Biochemist: Which surface of the target, transcription elongation factor GreA from the Terrabacteria group, does this nanobody cover?

The target sequence is: MDSDEVSIGKTVTFVELPDGDEEEYTIVGSAEADPFSGKISNDSPIAQALIGKVKGDEVTITTPGGDMLVKIVRVEQA

The starting nanobody is: QVQLQESGGGLVQAGGSLRLSCAASGRTVSNRPVGWFRQAPGKEREFVATIVAVIDATYYTDSVKGRFTISRDNAKNTVYLQMNSLKPDDTAVYYCAASRRLLVLKDDPESYDYWGQGTQVTVSS

Co-folded model of the target and the binder:
């Protein structure tokens, strides 16, 4: 099911620009988070950069490994 | 696509050191999990170490903690495994592996999408 904005309870698919593969994360509450199974907390830095964004947006995510630029390709109800 | 090539394996006496390299080509792995696995004859492949760049974290299996160090050089698109105080039980083919995901890395080989060909490490007693 398509959805307008990234928020808790959504599954977000994005690609790292310019040539990354698609990757998918489900945004959940802190108690349900398991980042290594693809469930990221809504208060994590990755989720916080994506929340409020929509399909087609290019978003900079700041990480300890450096900044990464991603493009949101799908937002779906989890 | 990512191609991974291990190097630095060889024969070493117990107590010695080796440094393995995993050179990536085709695409940068600077923000991707990269791990090392090993497989001894007659055994299942086992997790050794991984580096998860986006959270600046390293993980090790218990038997190598304090002896092995995983690190990366993003300018060379290369990950290293420094192996010190080597024991005969460390004898195995060592494989480098990378994930296409940022944070879904586990110590399970099925969580990694790209694999090198392996490099032999032999530790004599």
């Amino acid at each position: 099911m398509d959805s307008d904005e990234v928020s808790i309870g959504k599954t977000v698919t994005f690609v790292e620009l310019p040539d990354g593969d698609e990757e998918e994360y489900t945004i959940v509450g802190s108690a349900e988070a398991d980042p290594f199974s693809g469930k990221i907390s809504n208060d994590s830095p990755i989720a916080q950069a994506l929340i409020g964004k929509v399909k087609g947006d290019e978003v900079t995510i700041t990480t300890p490994g450096g900044d990464m630029l991603v493009k949101i390709v799908r937002v779906e109800q989890a | 696509q990512v191609q991974l090539q291990e190097s630095g394996g060889g024969l070493v006496q117990a107590g010695g050191s080796l440094r393995l390299s995993c050179a990536a080509s085709g695409r940068t792995v600077s923000n991707r999990p990269v791990g090392w696995f090993r497989q001894a004859p007659g055994k299942e492949r086992e997790f050794v170490a991984t580096i998860v760049a986006v959270i600046d974290a390293t993980y090790y299996t218990d038997s190598v903690k304090g002896r092995f160090t995983i690190s990366r050089d993003n300018a060379k698109n290369t990950v290293y495994l420094q192996m010190n105080s080597l024991k005969p039980d460390d004898t195995a083919v060592y494989y480098c592996a990378a994930s296409r995901r940022l944070l879904v890395l586990k110590d399970d080989p099925e969580s990694y999408d790209y694999w090198g060909q392996g490099t032999q490490v032999t530790v004599s007693s």

Structural biologist: It covers strands and loops where hydrophobic side chains lie beside acidic ones. Every structure and outcome here is computed, and nothing is measured. Numbering is sequential along each chain, with no antibody scheme. Replaced residues always belong to the binder, and those they touch to the target.

Biochemist: Take isoleucine in place of Val54, which meets target Thr63 from CDR2, and threonine in place of Leu105, which grazes Phe36 from CDR3. What happens?

Structural biologist: Predicted affinity is about unchanged, so the start remains the parent sequence, the one further replacements are made on. Ile54 reaches Ile46 as well as Thr63, while Thr105 makes no lasting contact.

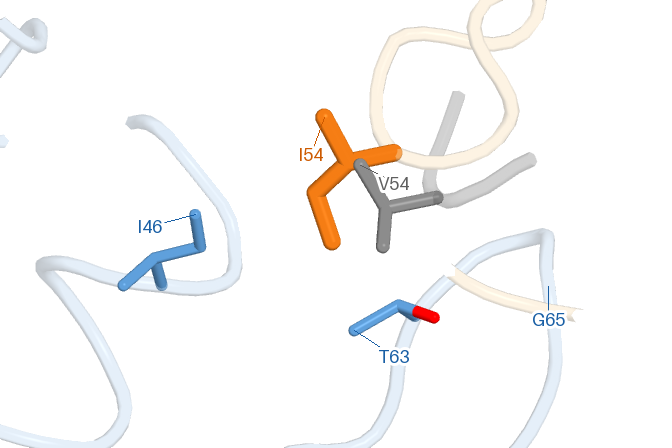
Isoleucine (orange) in place of Val54 (gray), with target Ile46, Thr63 and Gly65 in blue. The close-ups each come from a single predicted structure, whose polar contacts are dashed; the text goes by what most predictions agree on, which may be fewer bonds.

Biochemist: At those same contacts, what about proline in place of Val54 and phenylalanine in place of Leu105?

Structural biologist: Predicted affinity falls. No reliable pose emerges, but proline may distort CDR2, or the phenyl ring may fit poorly.

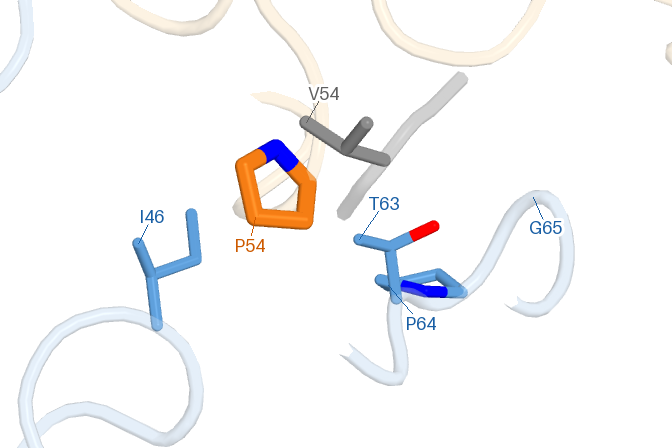
Proline in place of Val54, with target Ile46, Thr63 and Pro64.

Biochemist: And isoleucine in place of both Val54 and Leu105?

Structural biologist: Predicted affinity stays about level, and the parent sequence stands. The pose is uncertain, though neither design with Ile54 suggests a benefit from extra bulk there.

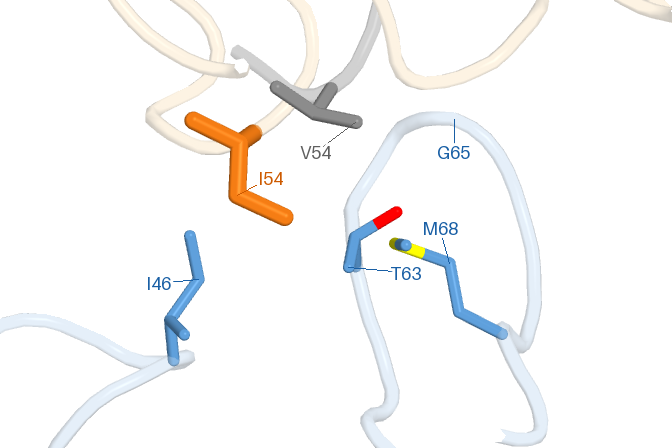
Isoleucine in place of Val54, with target Ile46, Thr63 and Met68.

Biochemist: Consider histidine in place of Val54 and asparagine in place of Leu102. That CDR3 leucine nestles among Phe14, Glu23, Tyr25 and Met68, with backbone hydrogen bonds to Glu23 and Tyr25.

Structural biologist: The pair is predicted to diminish binding. The new contacts are unresolved; a polar amide plausibly suits that largely hydrophobic site poorly, though histidine may contribute.

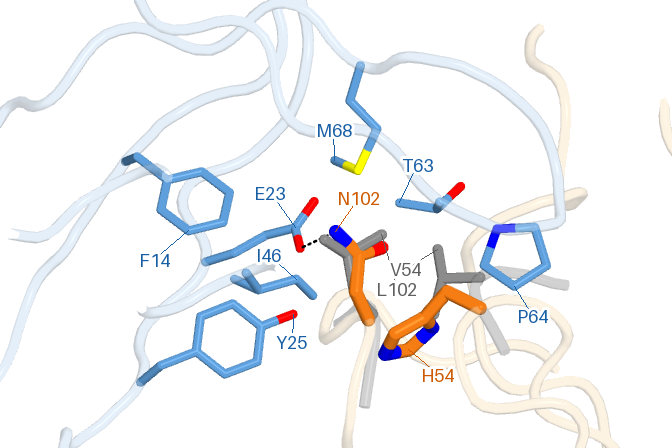
Asparagine in place of Leu102 and histidine in place of Val54, with target Phe14, Tyr25 and Thr63.

Biochemist: In CDR1, Arg32 forms salt bridges with Glu16 and Glu23. What about tyrosine in place of Arg32, with phenylalanine in place of Lys106, which brushes Phe36 from CDR3?

Structural biologist: Predicted affinity rises, and this design becomes the parent sequence. Tyr32 lies against Glu16 and hydrogen-bonds to it, while Phe106 finds no steady partner. A ring offering both packing and a hydroxyl may suit this spot, but the replacements are not separated.

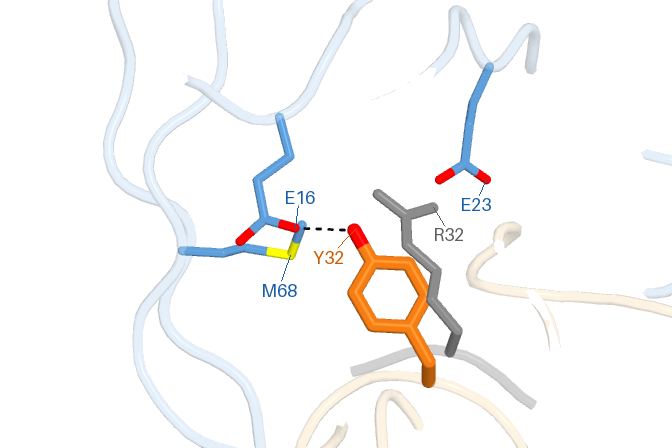
Tyrosine in place of Arg32, with target Glu16, Glu23 and Met68.

Biochemist: Neighboring Asn31 hydrogen-bonds to Thr63 and the Gly66 backbone, and touches Gly65 and Met68. What follows from methionine in place of Asn31 and tryptophan in place of Tyr32?

Structural biologist: A steep fall in predicted affinity, with no dependable pose. Methionine cannot reproduce the amide's hydrogen bonds and tryptophan lacks the hydroxyl, so both could cost polar contacts.

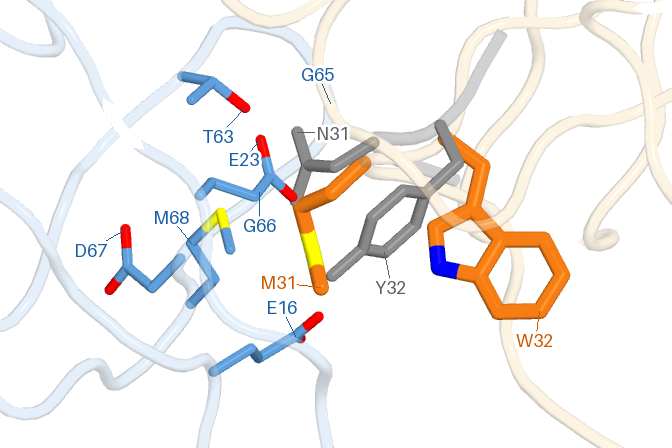
Methionine in place of Asn31 and tryptophan in place of Tyr32, with target Glu16, Thr63 and Gly66.

Biochemist: In CDR3, Arg100 pairs with Asp21 and Arg101 skims Glu23. Suppose glycine in place of each, plus lysine in place of Tyr32, the partner of Glu16.

Structural biologist: That is predicted to diminish binding. The geometry is unclear, but losing the salt bridge and loosening the loop may outweigh anything lysine offers the acidic patch.

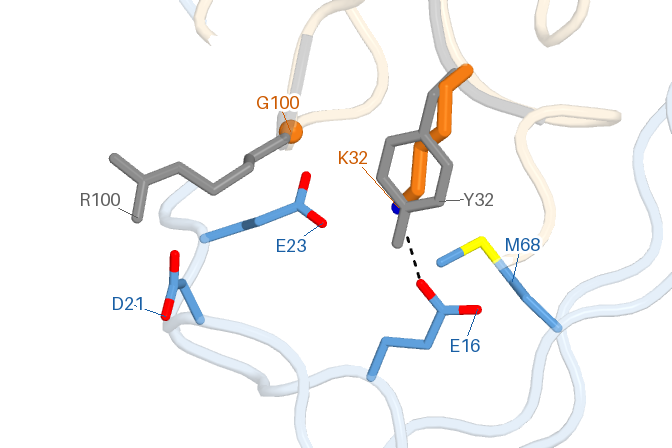
Lysine in place of Tyr32 and glycine in place of Arg100, with target Glu16, Asp21 and Glu23.

Biochemist: What about valine in place of that same Arg100, and glycine in place of Leu103, which rests against Tyr25, Pro35 and Phe36?

Structural biologist: Predicted affinity falls sharply. The binder cannot be placed with confidence; presumably it misses the charge pair, the hydrophobic packing, or both.

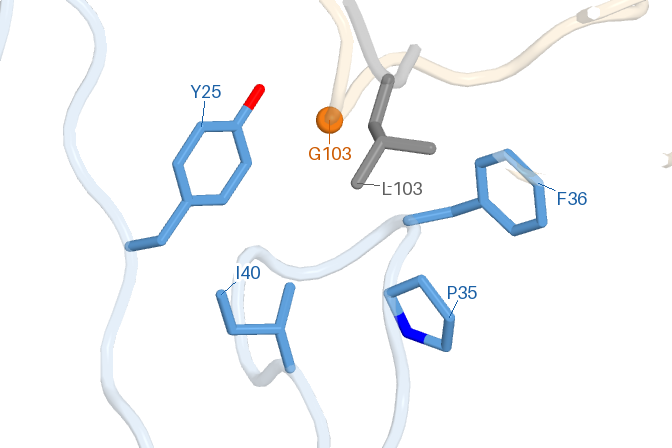
Glycine in place of Leu103, laid onto the parent sequence's pose, with target Tyr25, Pro35 and Phe36.

Biochemist: How about threonine in place of Asp56, which touches Pro64 from CDR2, and glutamate in place of Leu102, beside Phe14, Glu23 and Met68?

Structural biologist: They are predicted to diminish binding greatly. Without a trustworthy pose I can only infer that a carboxylate is unwelcome among hydrophobic side chains and next to acidic Glu23.

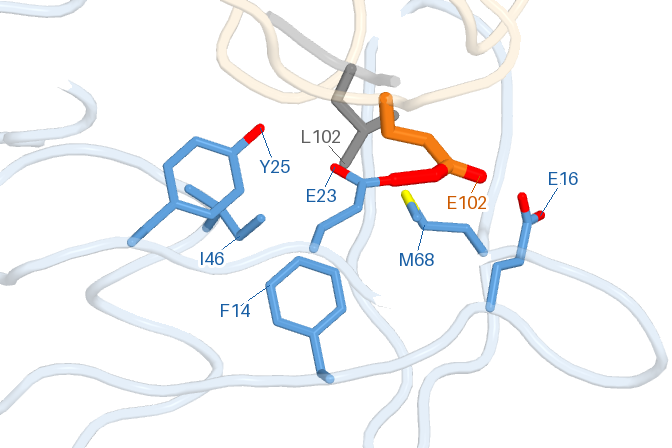
Glutamate in place of Leu102, with target Phe14, Glu23 and Met68.

Biochemist: Now take isoleucine in place of Val29, a CDR1 residue without steady contact, and phenylalanine in place of Leu103, against Tyr25, Pro35 and Phe36.

Structural biologist: This is predicted to boost binding, and both carry forward. Phe103 keeps those partners and adds Ile46 on a target helix, while Ile29 stays unengaged. The larger ring probably fills the hydrophobic patch better, though an indirect effect of Ile29 is possible.

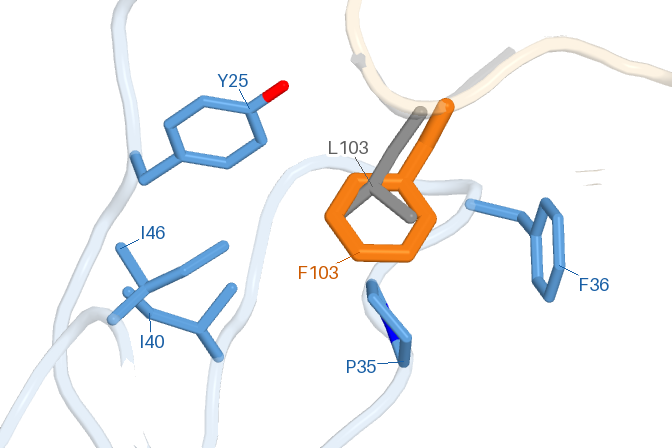
Phenylalanine in place of Leu103, with target Tyr25, Pro35, Phe36 and Ile46.

Biochemist: Within CDR3, what of proline in place of Val104, which grazes Phe36, and glycine in place of Ser111, which has no stable partner?

Structural biologist: Predicted affinity rises, giving a new parent sequence. Neither position gains contacts, but binder Arg100 now hydrogen-bonds to the Asp19 backbone and binder Phe106 settles against Phe36. That suggests a change in loop shape.

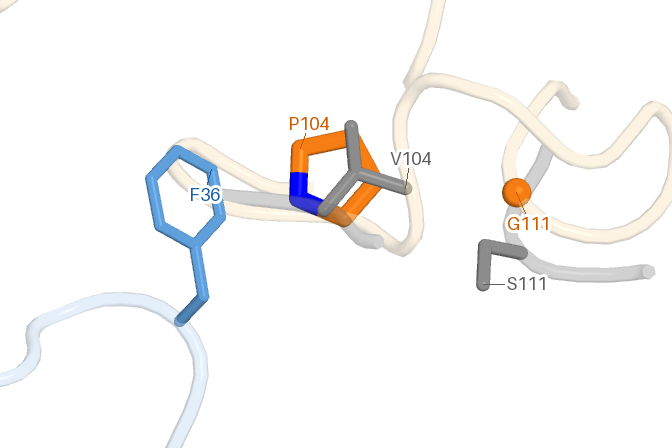
Proline in place of Val104 and glycine in place of Ser111, with target Phe36.

Biochemist: And lysine in place of Arg101, tyrosine in place of Phe106 and asparagine in place of Asp113? The first skims Glu23, the second meets Phe36, and the third has no regular contact.

Structural biologist: Together they are predicted to boost binding, and all join the parent sequence. Their contacts stay essentially the same, leaving the gain unexplained.

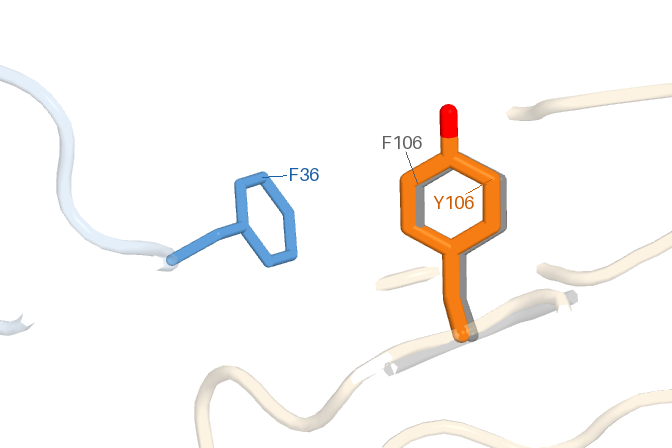
Tyrosine in place of Phe106, with target Phe36.

Biochemist: Arg27 in CDR1 now forms a salt bridge with Asp19. What about asparagine in place of Arg27, with glutamate in place of Leu102 at the Phe14 and Met68 site?

Structural biologist: Predicted affinity falls a long way, and the pose is unresolved. Both designs with Glu102 fare badly, consistent with a penalty for burying charge, although the lost arginine may matter too.

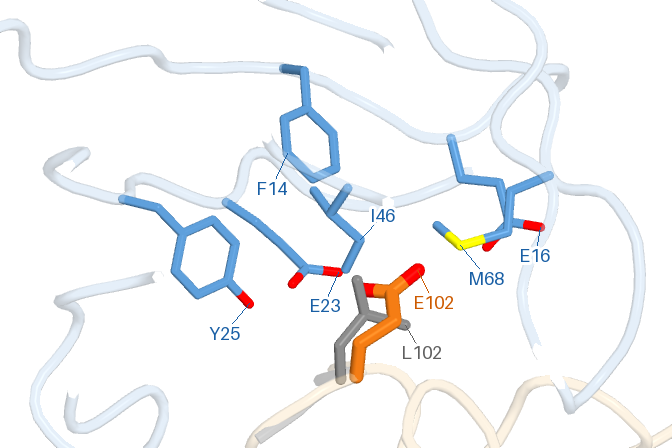
Glutamate in place of Leu102, with target Phe14, Glu23 and Tyr25.

Biochemist: Suppose isoleucine in place of that Arg27, and leucine in place of Phe103, which spans Tyr25, Pro35, Phe36 and Ile46.

Structural biologist: The fall in predicted affinity is large. Ile27 loses Asp19, Leu103 no longer reaches Ile46, and binder framework Arg72 loses its hydrogen bond to the Pro64 backbone. Each loss could contribute.

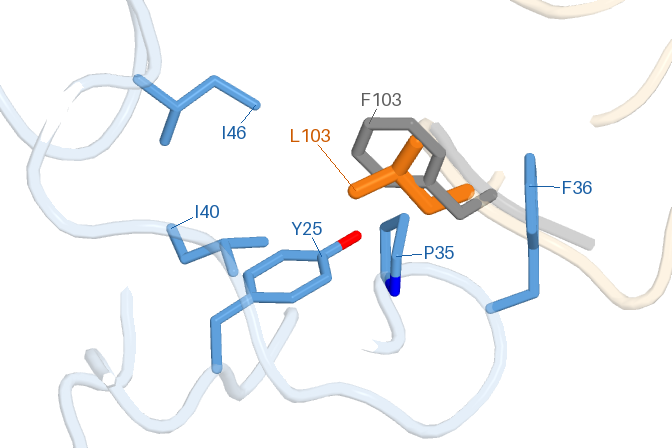
Leucine in place of Phe103, with target Tyr25, Phe36 and Ile46.

Biochemist: What about valine in place of Tyr32, bonded to Glu16, and proline in place of Tyr59, which leans on Phe36 from CDR2?

Structural biologist: These are predicted to diminish binding severely. Neither new residue keeps a steady contact. Binder Asn31 gains a hydrogen bond to the Asp67 backbone and binder Ile55 meets Phe36, apparently too little to replace the tyrosines.

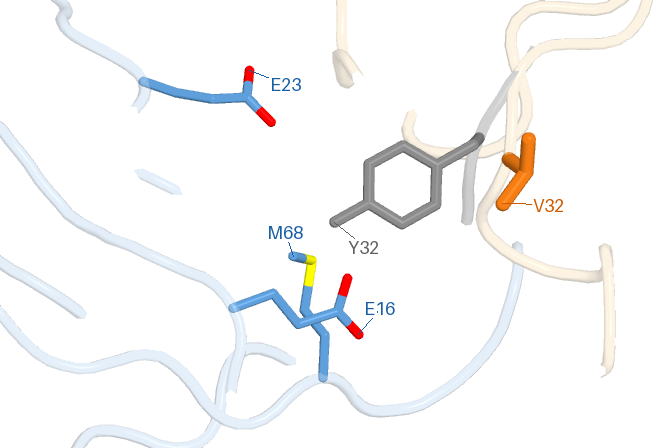
Valine in place of Tyr32, with target Glu16, Glu23 and Met68.

Biochemist: Consider lysine in place of Arg100, which holds Asp19 and Asp21, and isoleucine in place of Leu102, against Phe14, Glu23 and Met68.

Structural biologist: Predicted affinity falls. Lys100 keeps the Asp21 salt bridge but loses the Asp19 backbone bond, and Ile102 trades Phe14 for Tyr25. Elsewhere on the binder, Asn31 gains the Asp67 bond while Arg72 loses Pro64. Side-chain shape seems to matter even when charge and hydrophobicity are preserved.

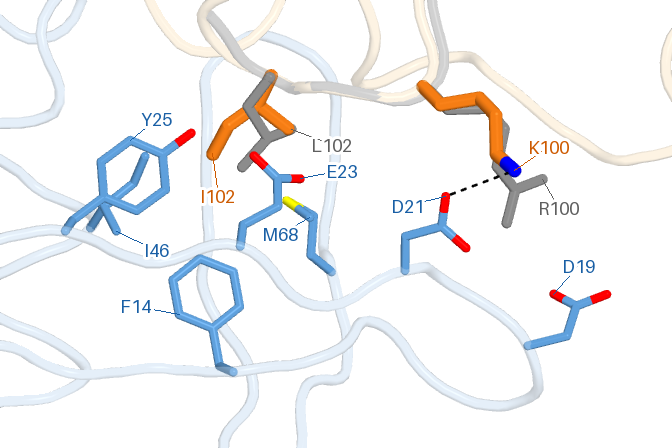
Isoleucine in place of Leu102 and lysine in place of Arg100, with target Phe14, Asp19, Asp21 and Tyr25.

Biochemist: And serine in place of Asn31, which engages the target's Thr63 loop, with valine in place of Phe103 on the Tyr25 and Phe36 patch?

Structural biologist: Predicted affinity falls steeply. No convincing pose results, but both shorter side chains may fail to reach their partners.

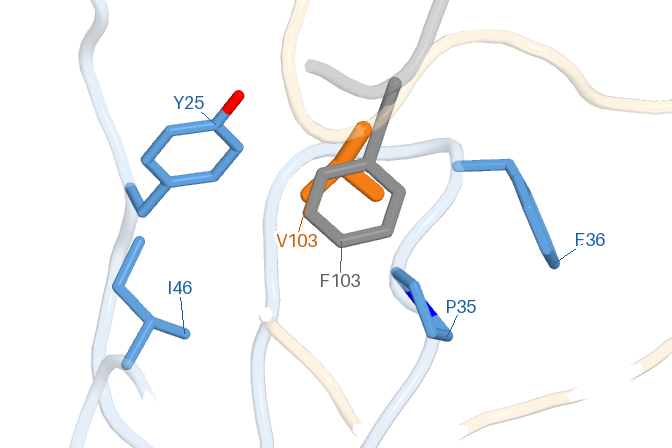
Valine in place of Phe103, with target Tyr25, Pro35, Phe36 and Ile46.

Biochemist: What about tryptophan in place of Tyr32, at Glu16, and phenylalanine in place of Tyr106, at Phe36?

Structural biologist: The combination is predicted to diminish binding. Phe106 still meets Phe36, whereas Trp32 only brushes Glu16. The missing hydrogen bond is a likely cause, though position 106 may share responsibility.

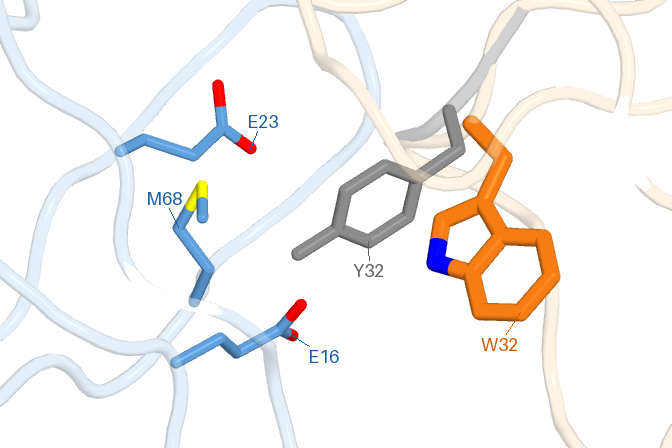
Tryptophan in place of Tyr32, with target Glu16, Glu23 and Met68.

Biochemist: Which design comes out best overall?

Structural biologist: The current parent sequence, whose predicted affinity is far above the start's and whose interface is confidently modelled. It carries Ile29, Tyr32, Lys101, Phe103, Pro104, Tyr106, Gly111 and Asn113.

Its sequence is: QVQLQESGGGLVQAGGSLRLSCAASGRTISNYPVGWFRQAPGKEREFVATIVAVIDATYYTDSVKGRFTISRDNAKNTVYLQMNSLKPDDTAVYYCAASRKLFPLYDDPEGYNYWGQGTQVTVSS

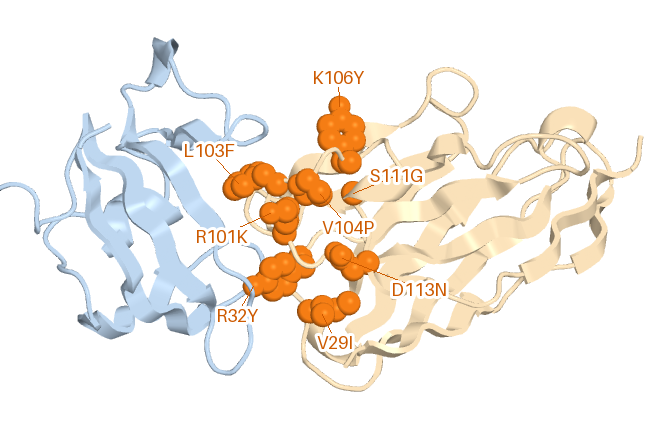
The final complex, with the target pale blue, the binder pale orange and side chains that differ from the start as orange spheres.

Biochemist: So what does this target want from a binder?

Structural biologist: The predictions favor a hydrophobic center in CDR3: leucine at 102 against target Phe14 and Met68, and phenylalanine at 103 reaching from target Tyr25 and Phe36 to Ile46. Binder Tyr59 and Tyr106 add aromatic packing around target Phe36.

At the edges they favor specific polar partners. Binder Arg27 and Arg100 meet acidic Asp19 and Asp21, binder Tyr32 hydrogen-bonds to Glu16, and binder Asn31 holds the Thr63 loop. Proline at 104 with glycine at 111 may help shape CDR3.

They disfavor polar or charged residues at 102, smaller ones at 103, tryptophan or valine at 32, and loss of those arginines. Because replacements always come in combination, each single-position preference remains an inference.